Interviewer: This site sets oily and aromatic side chains beside charged ones and exposed backbone. How does a nanobody accommodate that mixture? The target is an acylphosphatase from the Parcubacteria group: MERMFFRVIGLVQGVFFRESARTVAKSLGITGFVRNDADGSVVITAEGNGEALQKLEEWCKKGTEWSRVDRVESRKDTATGEFTGFEIR

The starting nanobody, numbered sequentially rather than by an antibody scheme, is: EVQLVESGGGLVQPGGSLRLSCTASGMIDGESIMGWYRQAPGNQRELAATITRGGSIKYADSVKGRFTISRDKNTVYLQMNSLKPEDTAVYYCHLAVAGEDGTIEEYWGQGTQVTVSS

The predicted pose of the binder on its target:
Amino acid sequence: MERMFFRVIGLVQGVFFRESARTVAKSLGITGFVRNDADGSVVITAEGNGEALQKLEEWCKKGTEWSRVDRVESRKDTATGEFTGFEIR
Amino acid sequence: EVQLVESGGGLVQPGGSLRLSCTASGMIDGESIMGWYRQAPGNQRELAATITRGGSIKYADSVKGRFTISRDKNTVYLQMNSLKPEDTAVYYCHLAVAGEDGTIEEYWGQGTQVTVSS
Repeated sequence: MERMFFRVIGLVQGVFFRESARTVAKSLGITGFVRNDADGSVVITAEGNGEALQKLEEWCKKGTEWSRVDRVESRKDTATGEFTGFEIR
Repeated sequence: EVQLVESGGGLVQPGGSLRLSCTASGMIDGESIMGWYRQAPGNQRELAATITRGGSIKYADSVKGRFTISRDKNTVYLQMNSLKPEDTAVYYCHLAVAGEDGTIEEYWGQGTQVTVSS
């Protein structure tokens, strides 16, 4: 089990990014959460297998039909196993 | 129940202007995106312009600089300037809202014809 942090930068708030990210994460068996950050970005903390996390990251680079994703920053963290589902915060 | 009421289409000469409007009838309490899609004969429906509740805007490359989208609560407007024959299409108002279970619910207007012809 691995853990990743993603920061998604661009026109990404108010475009259903969090809702769509949750749907994708759940389909991949990923746990964690997604939230809007005060700087206009969307941030994700995600735990799952490496292939699933890579697929989630690739989805984040595309976003929703209404978004414009300029950049995705990522960081590998130590997995904790603390999450039981994937939620919007 | 949400319904979309569109107006403003018609026939205009190349270089002319039209203004479309669309009002969503119903309560929209949260994140929502309104906009305009268009479909020319023989083509797929394509995004022309969208605007979020917070005012963030996305345009198709083919209309940038000529079309201006704006929004006042549940009413969205599309000002179409410098119209070209290629802009001839049925224009559909579109609304996307968050559903109660976190899904995205989408609504479409009946469409309004815009014809640009000499």

Designer: It covers the target's Val15, Phe16 and Trp66 with hydrophobic side chains and offers hydrogen bonds around Glu65 and Ser67. All structures here are computer models, and the binding effects are predicted from them, not measured.

Interviewer: The first round is I33M. The binder's Ile33, in CDR1, rests against target Val15, Phe16 and Trp66.

Designer: It ranks lower, with no reliable pose. Longer, flexible methionine may fit that cluster poorly.

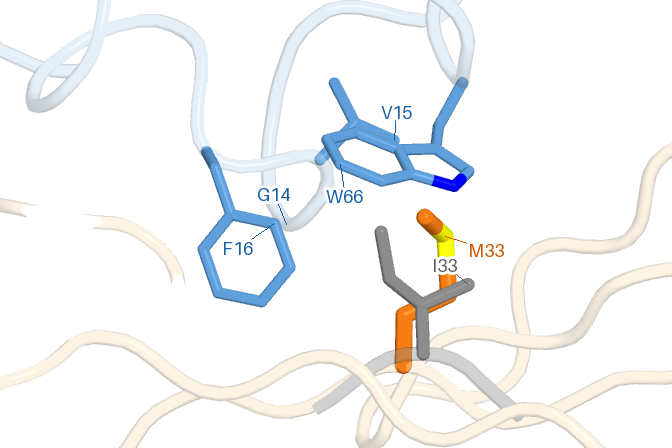
I33M beside target Val15, Phe16 and Trp66, with the old side chain gray, the new one orange and target residues blue. Throughout, dashed lines are the polar contacts of just the one model drawn; the discussion ignores those that don't recur across predictions.

Interviewer: What about S32W with K58Y? Ser32 grazes target Phe16, while Lys58, in CDR2, contacts Trp66 and hydrogen-bonds to the backbone of Glu65 and Ser67.

Designer: The predicted effect is negative, and the pose uncertain. Added bulk or lost hydrogen bonds could be responsible.

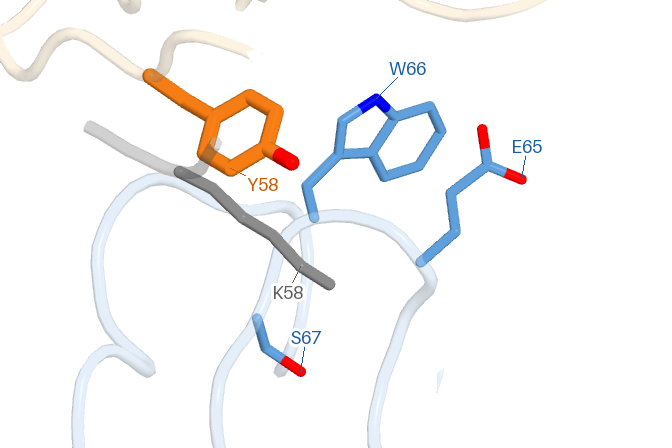
K58Y near target Glu65, Trp66 and Ser67.

Interviewer: Next, I33W replaces the isoleucine in that hydrophobic cluster, and E106K replaces a CDR3 glutamate lying against target Trp66, near Glu65.

Designer: The pair ranks far lower. No dependable pose emerges, and this round cannot separate the two mutations.

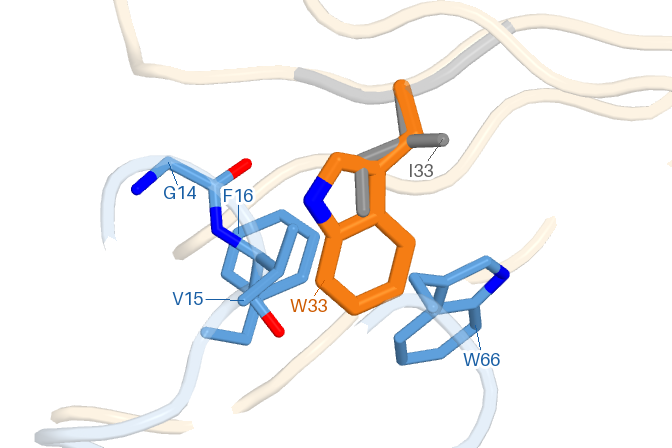
I33W laid onto the earlier design's pose, beside target Val15, Phe16 and Trp66.

Interviewer: And V97I, where the CDR3 valine only brushes target Phe16?

Designer: The ranking is essentially unchanged. Isoleucine stays just as peripheral, so we keep the starting design.

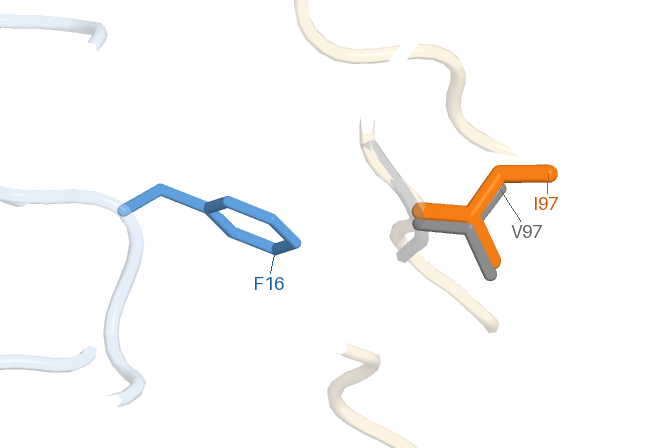
V97I near target Phe16.

Interviewer: V97N now changes that valine, together with A96P. Ala96 sits against target Phe16 and Trp66.

Designer: The modelled interaction gets weaker, with no convincing placement. Proline might distort the backbone, or asparagine might unsettle CDR3.

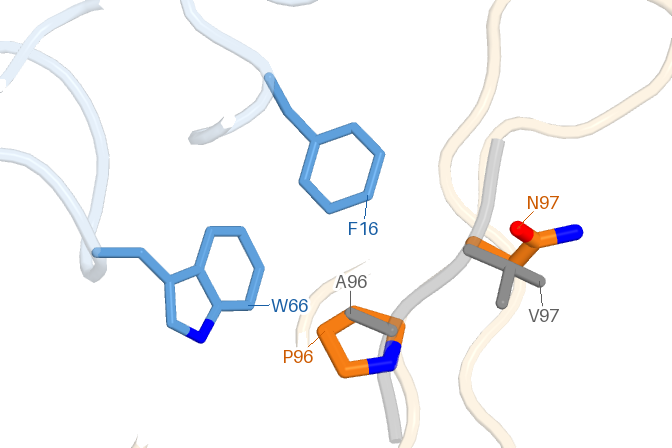
A96P and V97N near target Phe16 and Trp66.

Interviewer: What does E106K do alone, replacing the glutamate next to target Glu65 and Trp66?

Designer: It ranks higher and becomes the baseline. Lys106 keeps the Trp66 contact and forms a salt bridge with Glu65, so repulsion probably gives way to attraction. The binder's His94 gains a hydrogen bond to Trp66, though its Tyr37 and Thr50 lose some packing. This also points to I33W as the trouble in the earlier pair.

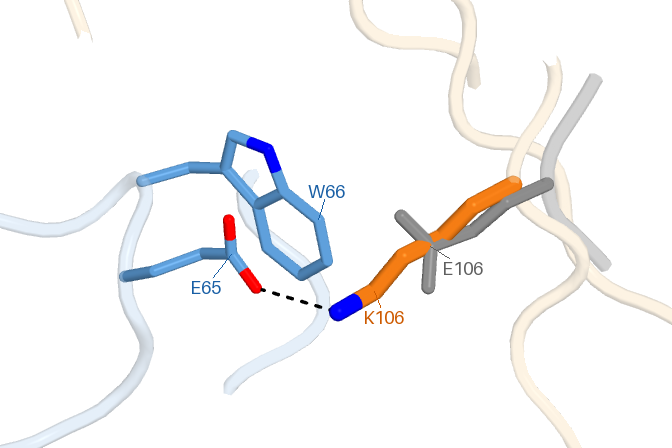
E106K beside target Glu65 and Trp66.

Interviewer: Then K58H, at the lysine that touches target Trp66 and bonds to the neighbouring backbone?

Designer: The predicted effect is strongly negative. Histidine makes neither backbone hydrogen bond, and the binder's Ser56 slips off target Leu11. Lysine's reach and charged tip seem to matter.

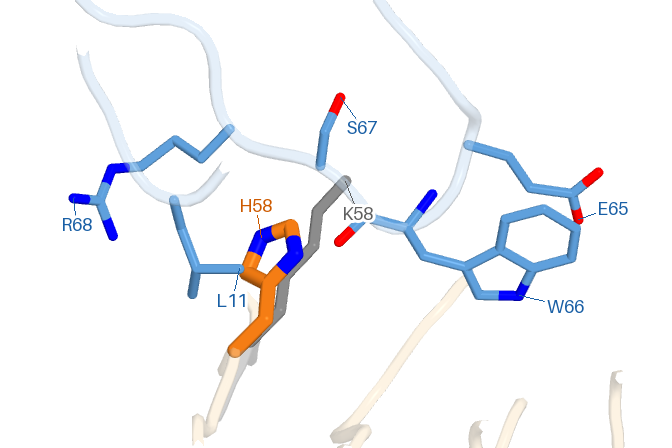
K58H near target Leu11, Glu65, Trp66, Ser67 and Arg68.

Interviewer: How about G102A with K106G? Gly102 skims target Glu19 and Arg22, and Lys106 pairs with Glu65.

Designer: This ranks below the baseline. Ala102 reaches Glu19, and the binder's Tyr37 and Thr50 gain contacts, but Gly106 holds nothing steadily and His94 lets go of Trp66. Losing the salt bridge is a plausible cause, though neither mutation is tested alone.

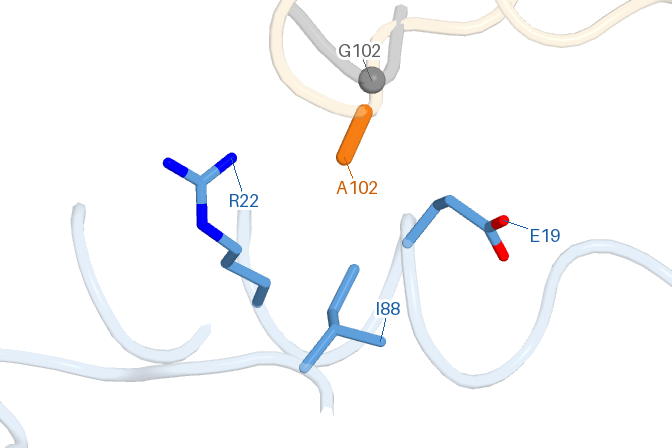
G102A near target Glu19, Arg22 and Ile88.

Interviewer: S56G comes with A98L. Ser56, in CDR2, lies against target Leu11, and Ala98, in CDR3, hardly meets Phe16.

Designer: The modelled interaction gets stronger, and both mutations enter the baseline. Leu98 leans on target Glu19, while Gly56 largely leaves Leu11 and the binder's Glu31 comes off target Gly14. Leucine may cover more surface, but the gain belongs to the pair.

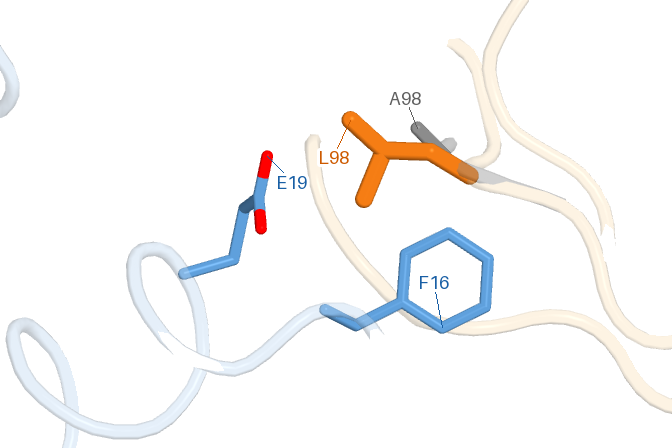
A98L beside target Phe16 and Glu19.

Interviewer: What happens with I33V, at the isoleucine facing target Val15, Phe16 and Trp66?

Designer: The predicted effect is positive, so valine is carried forward. It keeps all three contacts, and the binder's Ala96 now settles against Phe16. Removing one carbon probably lets the surfaces sit closer, consistent with the setbacks for methionine and tryptophan.

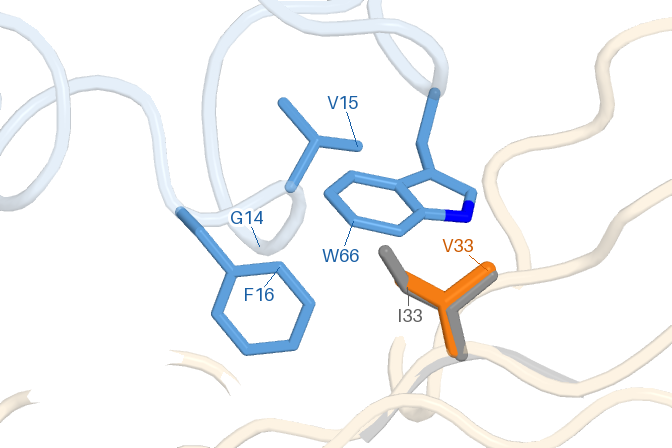
I33V beside target Val15, Phe16 and Trp66.

Interviewer: And T50Y? This CDR2 threonine now scarcely reaches target Trp66.

Designer: It ranks lower. Tyrosine lies against Trp66 and hydrogen-bonds to its backbone, and the binder's Glu31 bonds to the Phe16 backbone. However, binder residues Tyr37 and Lys58 lose their hydrogen bonds to Glu65, and Lys58 leaves Trp66. The ring appears to displace better contacts than it adds.

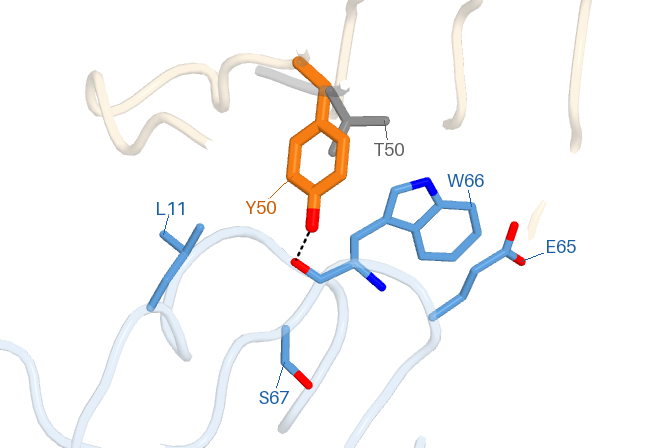
T50Y near target Glu65, Trp66 and Ser67.

Interviewer: Next are S32N and K106R. Ser32 lightly touches target Gly14 and Phe16, while Lys106 contacts Glu65 and Trp66.

Designer: The predicted effect is about neutral, and the baseline stays. Arginine preserves the salt bridge and packing, suggesting either positive side chain serves. Asn32 remains marginal. The binder's Glu31 gains backbone hydrogen bonds along target Gly14 to Phe16, while His94 loses its bond to Trp66.

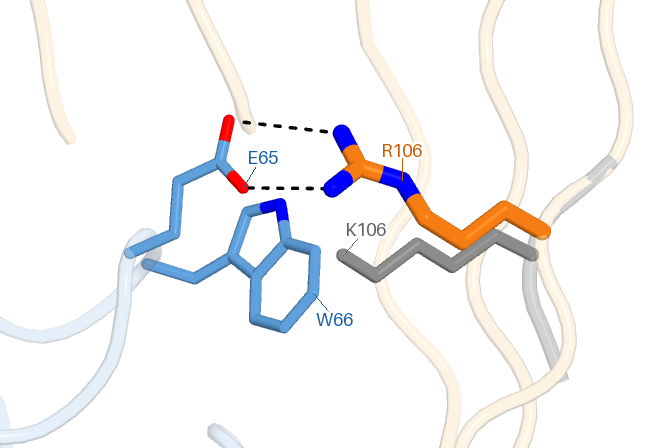
K106R beside target Glu65 and Trp66.

Interviewer: What of T103S, at a CDR3 threonine with no lasting target contact?

Designer: It ranks about level and is not kept. Serine makes no lasting contact either.

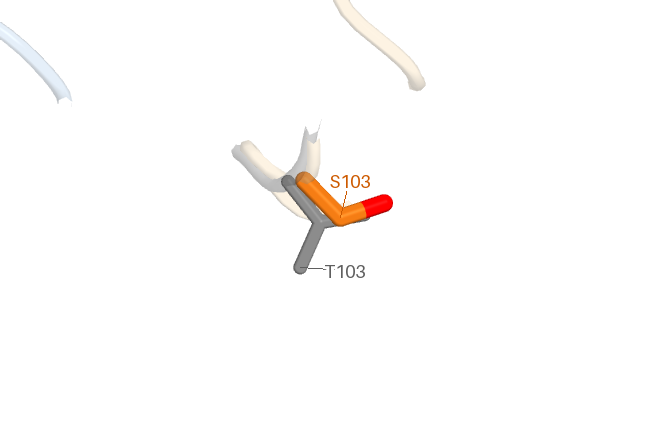
T103S, with no target residue close enough to be drawn.

Interviewer: Now T52I with K58P. Thr52, in CDR2, skirts target Leu11 and Gln13 through Val15. Lys58 has its backbone bonds and rests on Trp66 and Ser67.

Designer: The modelled interaction gets much weaker. Ile52 fits against Gly14 and Val15, but Pro58 only grazes Trp66 and cannot donate hydrogen bonds. Given the histidine result, losing lysine is the likelier cause.

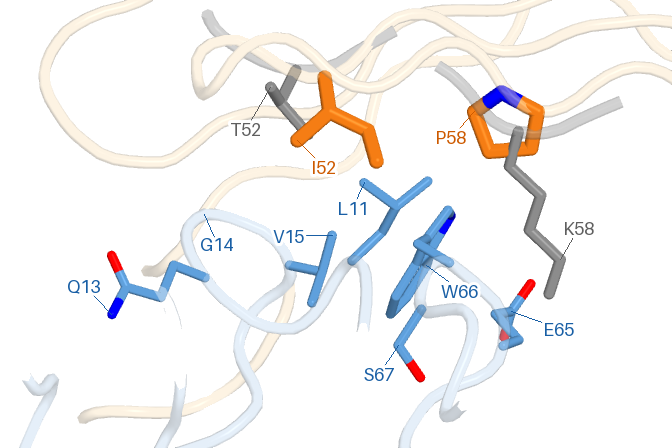
T52I and K58P near target Gly14, Val15, Glu65, Trp66 and Ser67.

Interviewer: And I57T, where the CDR2 isoleucine makes faint contact with target Leu11 and Arg68?

Designer: The ranking hardly moves, so the baseline stands. Threonine's contacts are equally faint, suggesting little depends on this side chain.

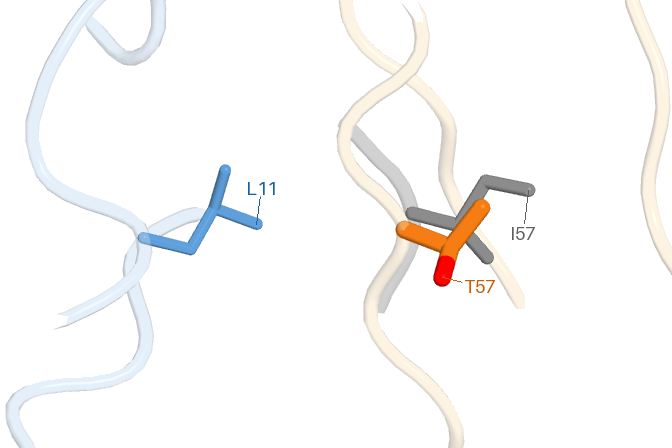
I57T near target Leu11.

Interviewer: What about V33Y, replacing the valine against target Val15, Phe16 and Trp66?

Designer: It falls far down the ranking, without a trustworthy pose. An aromatic ring is probably too large for this space.

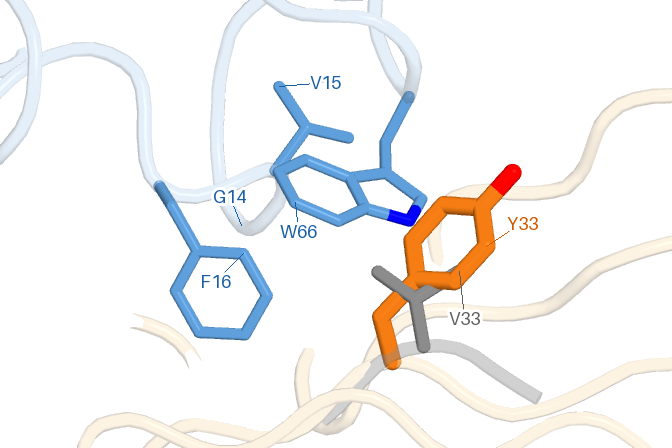
V33Y beside target Val15, Phe16 and Trp66.

Interviewer: Which design comes out best overall?

Designer: The one carrying I33V, S56G, A98L and E106K. It ranks far above the start and has a confidently predicted interface: EVQLVESGGGLVQPGGSLRLSCTASGMIDGESVMGWYRQAPGNQRELAATITRGGGIKYADSVKGRFTISRDKNTVYLQMNSLKPEDTAVYYCHLAVLGEDGTIEKYWGQGTQVTVSS

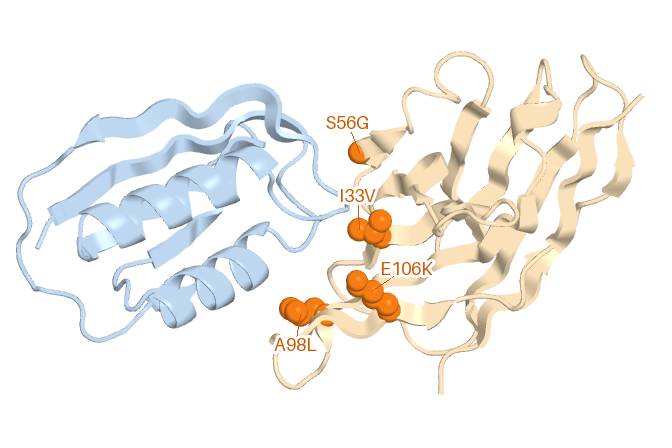
The final complex, with the target pale blue, the binder pale orange and side chains that differ from the start as orange spheres.

Interviewer: So what does this target want from a binder?

Designer: The predictions favor compact hydrophobic cover for its Phe16 and Trp66, supplied by the binder's Val33, Ala96 and Ile104. Leu98 extends that cover to target Glu19, though its benefit is seen only alongside Gly56.

Around target Glu65, they favor a positive side chain at binder position 106 and lysine at 58 to reach the backbone. The binder's Tyr37 and His94 add hydrogen bonds to Glu65 and Trp66, and its Glu31 pairs with target Arg18, despite sitting near Glu19.

They argue against larger side chains at binder position 33, tyrosine at 50, negative charge at 106 and replacing Lys58. Modest changes at 57, 97 and 103 make little predicted difference.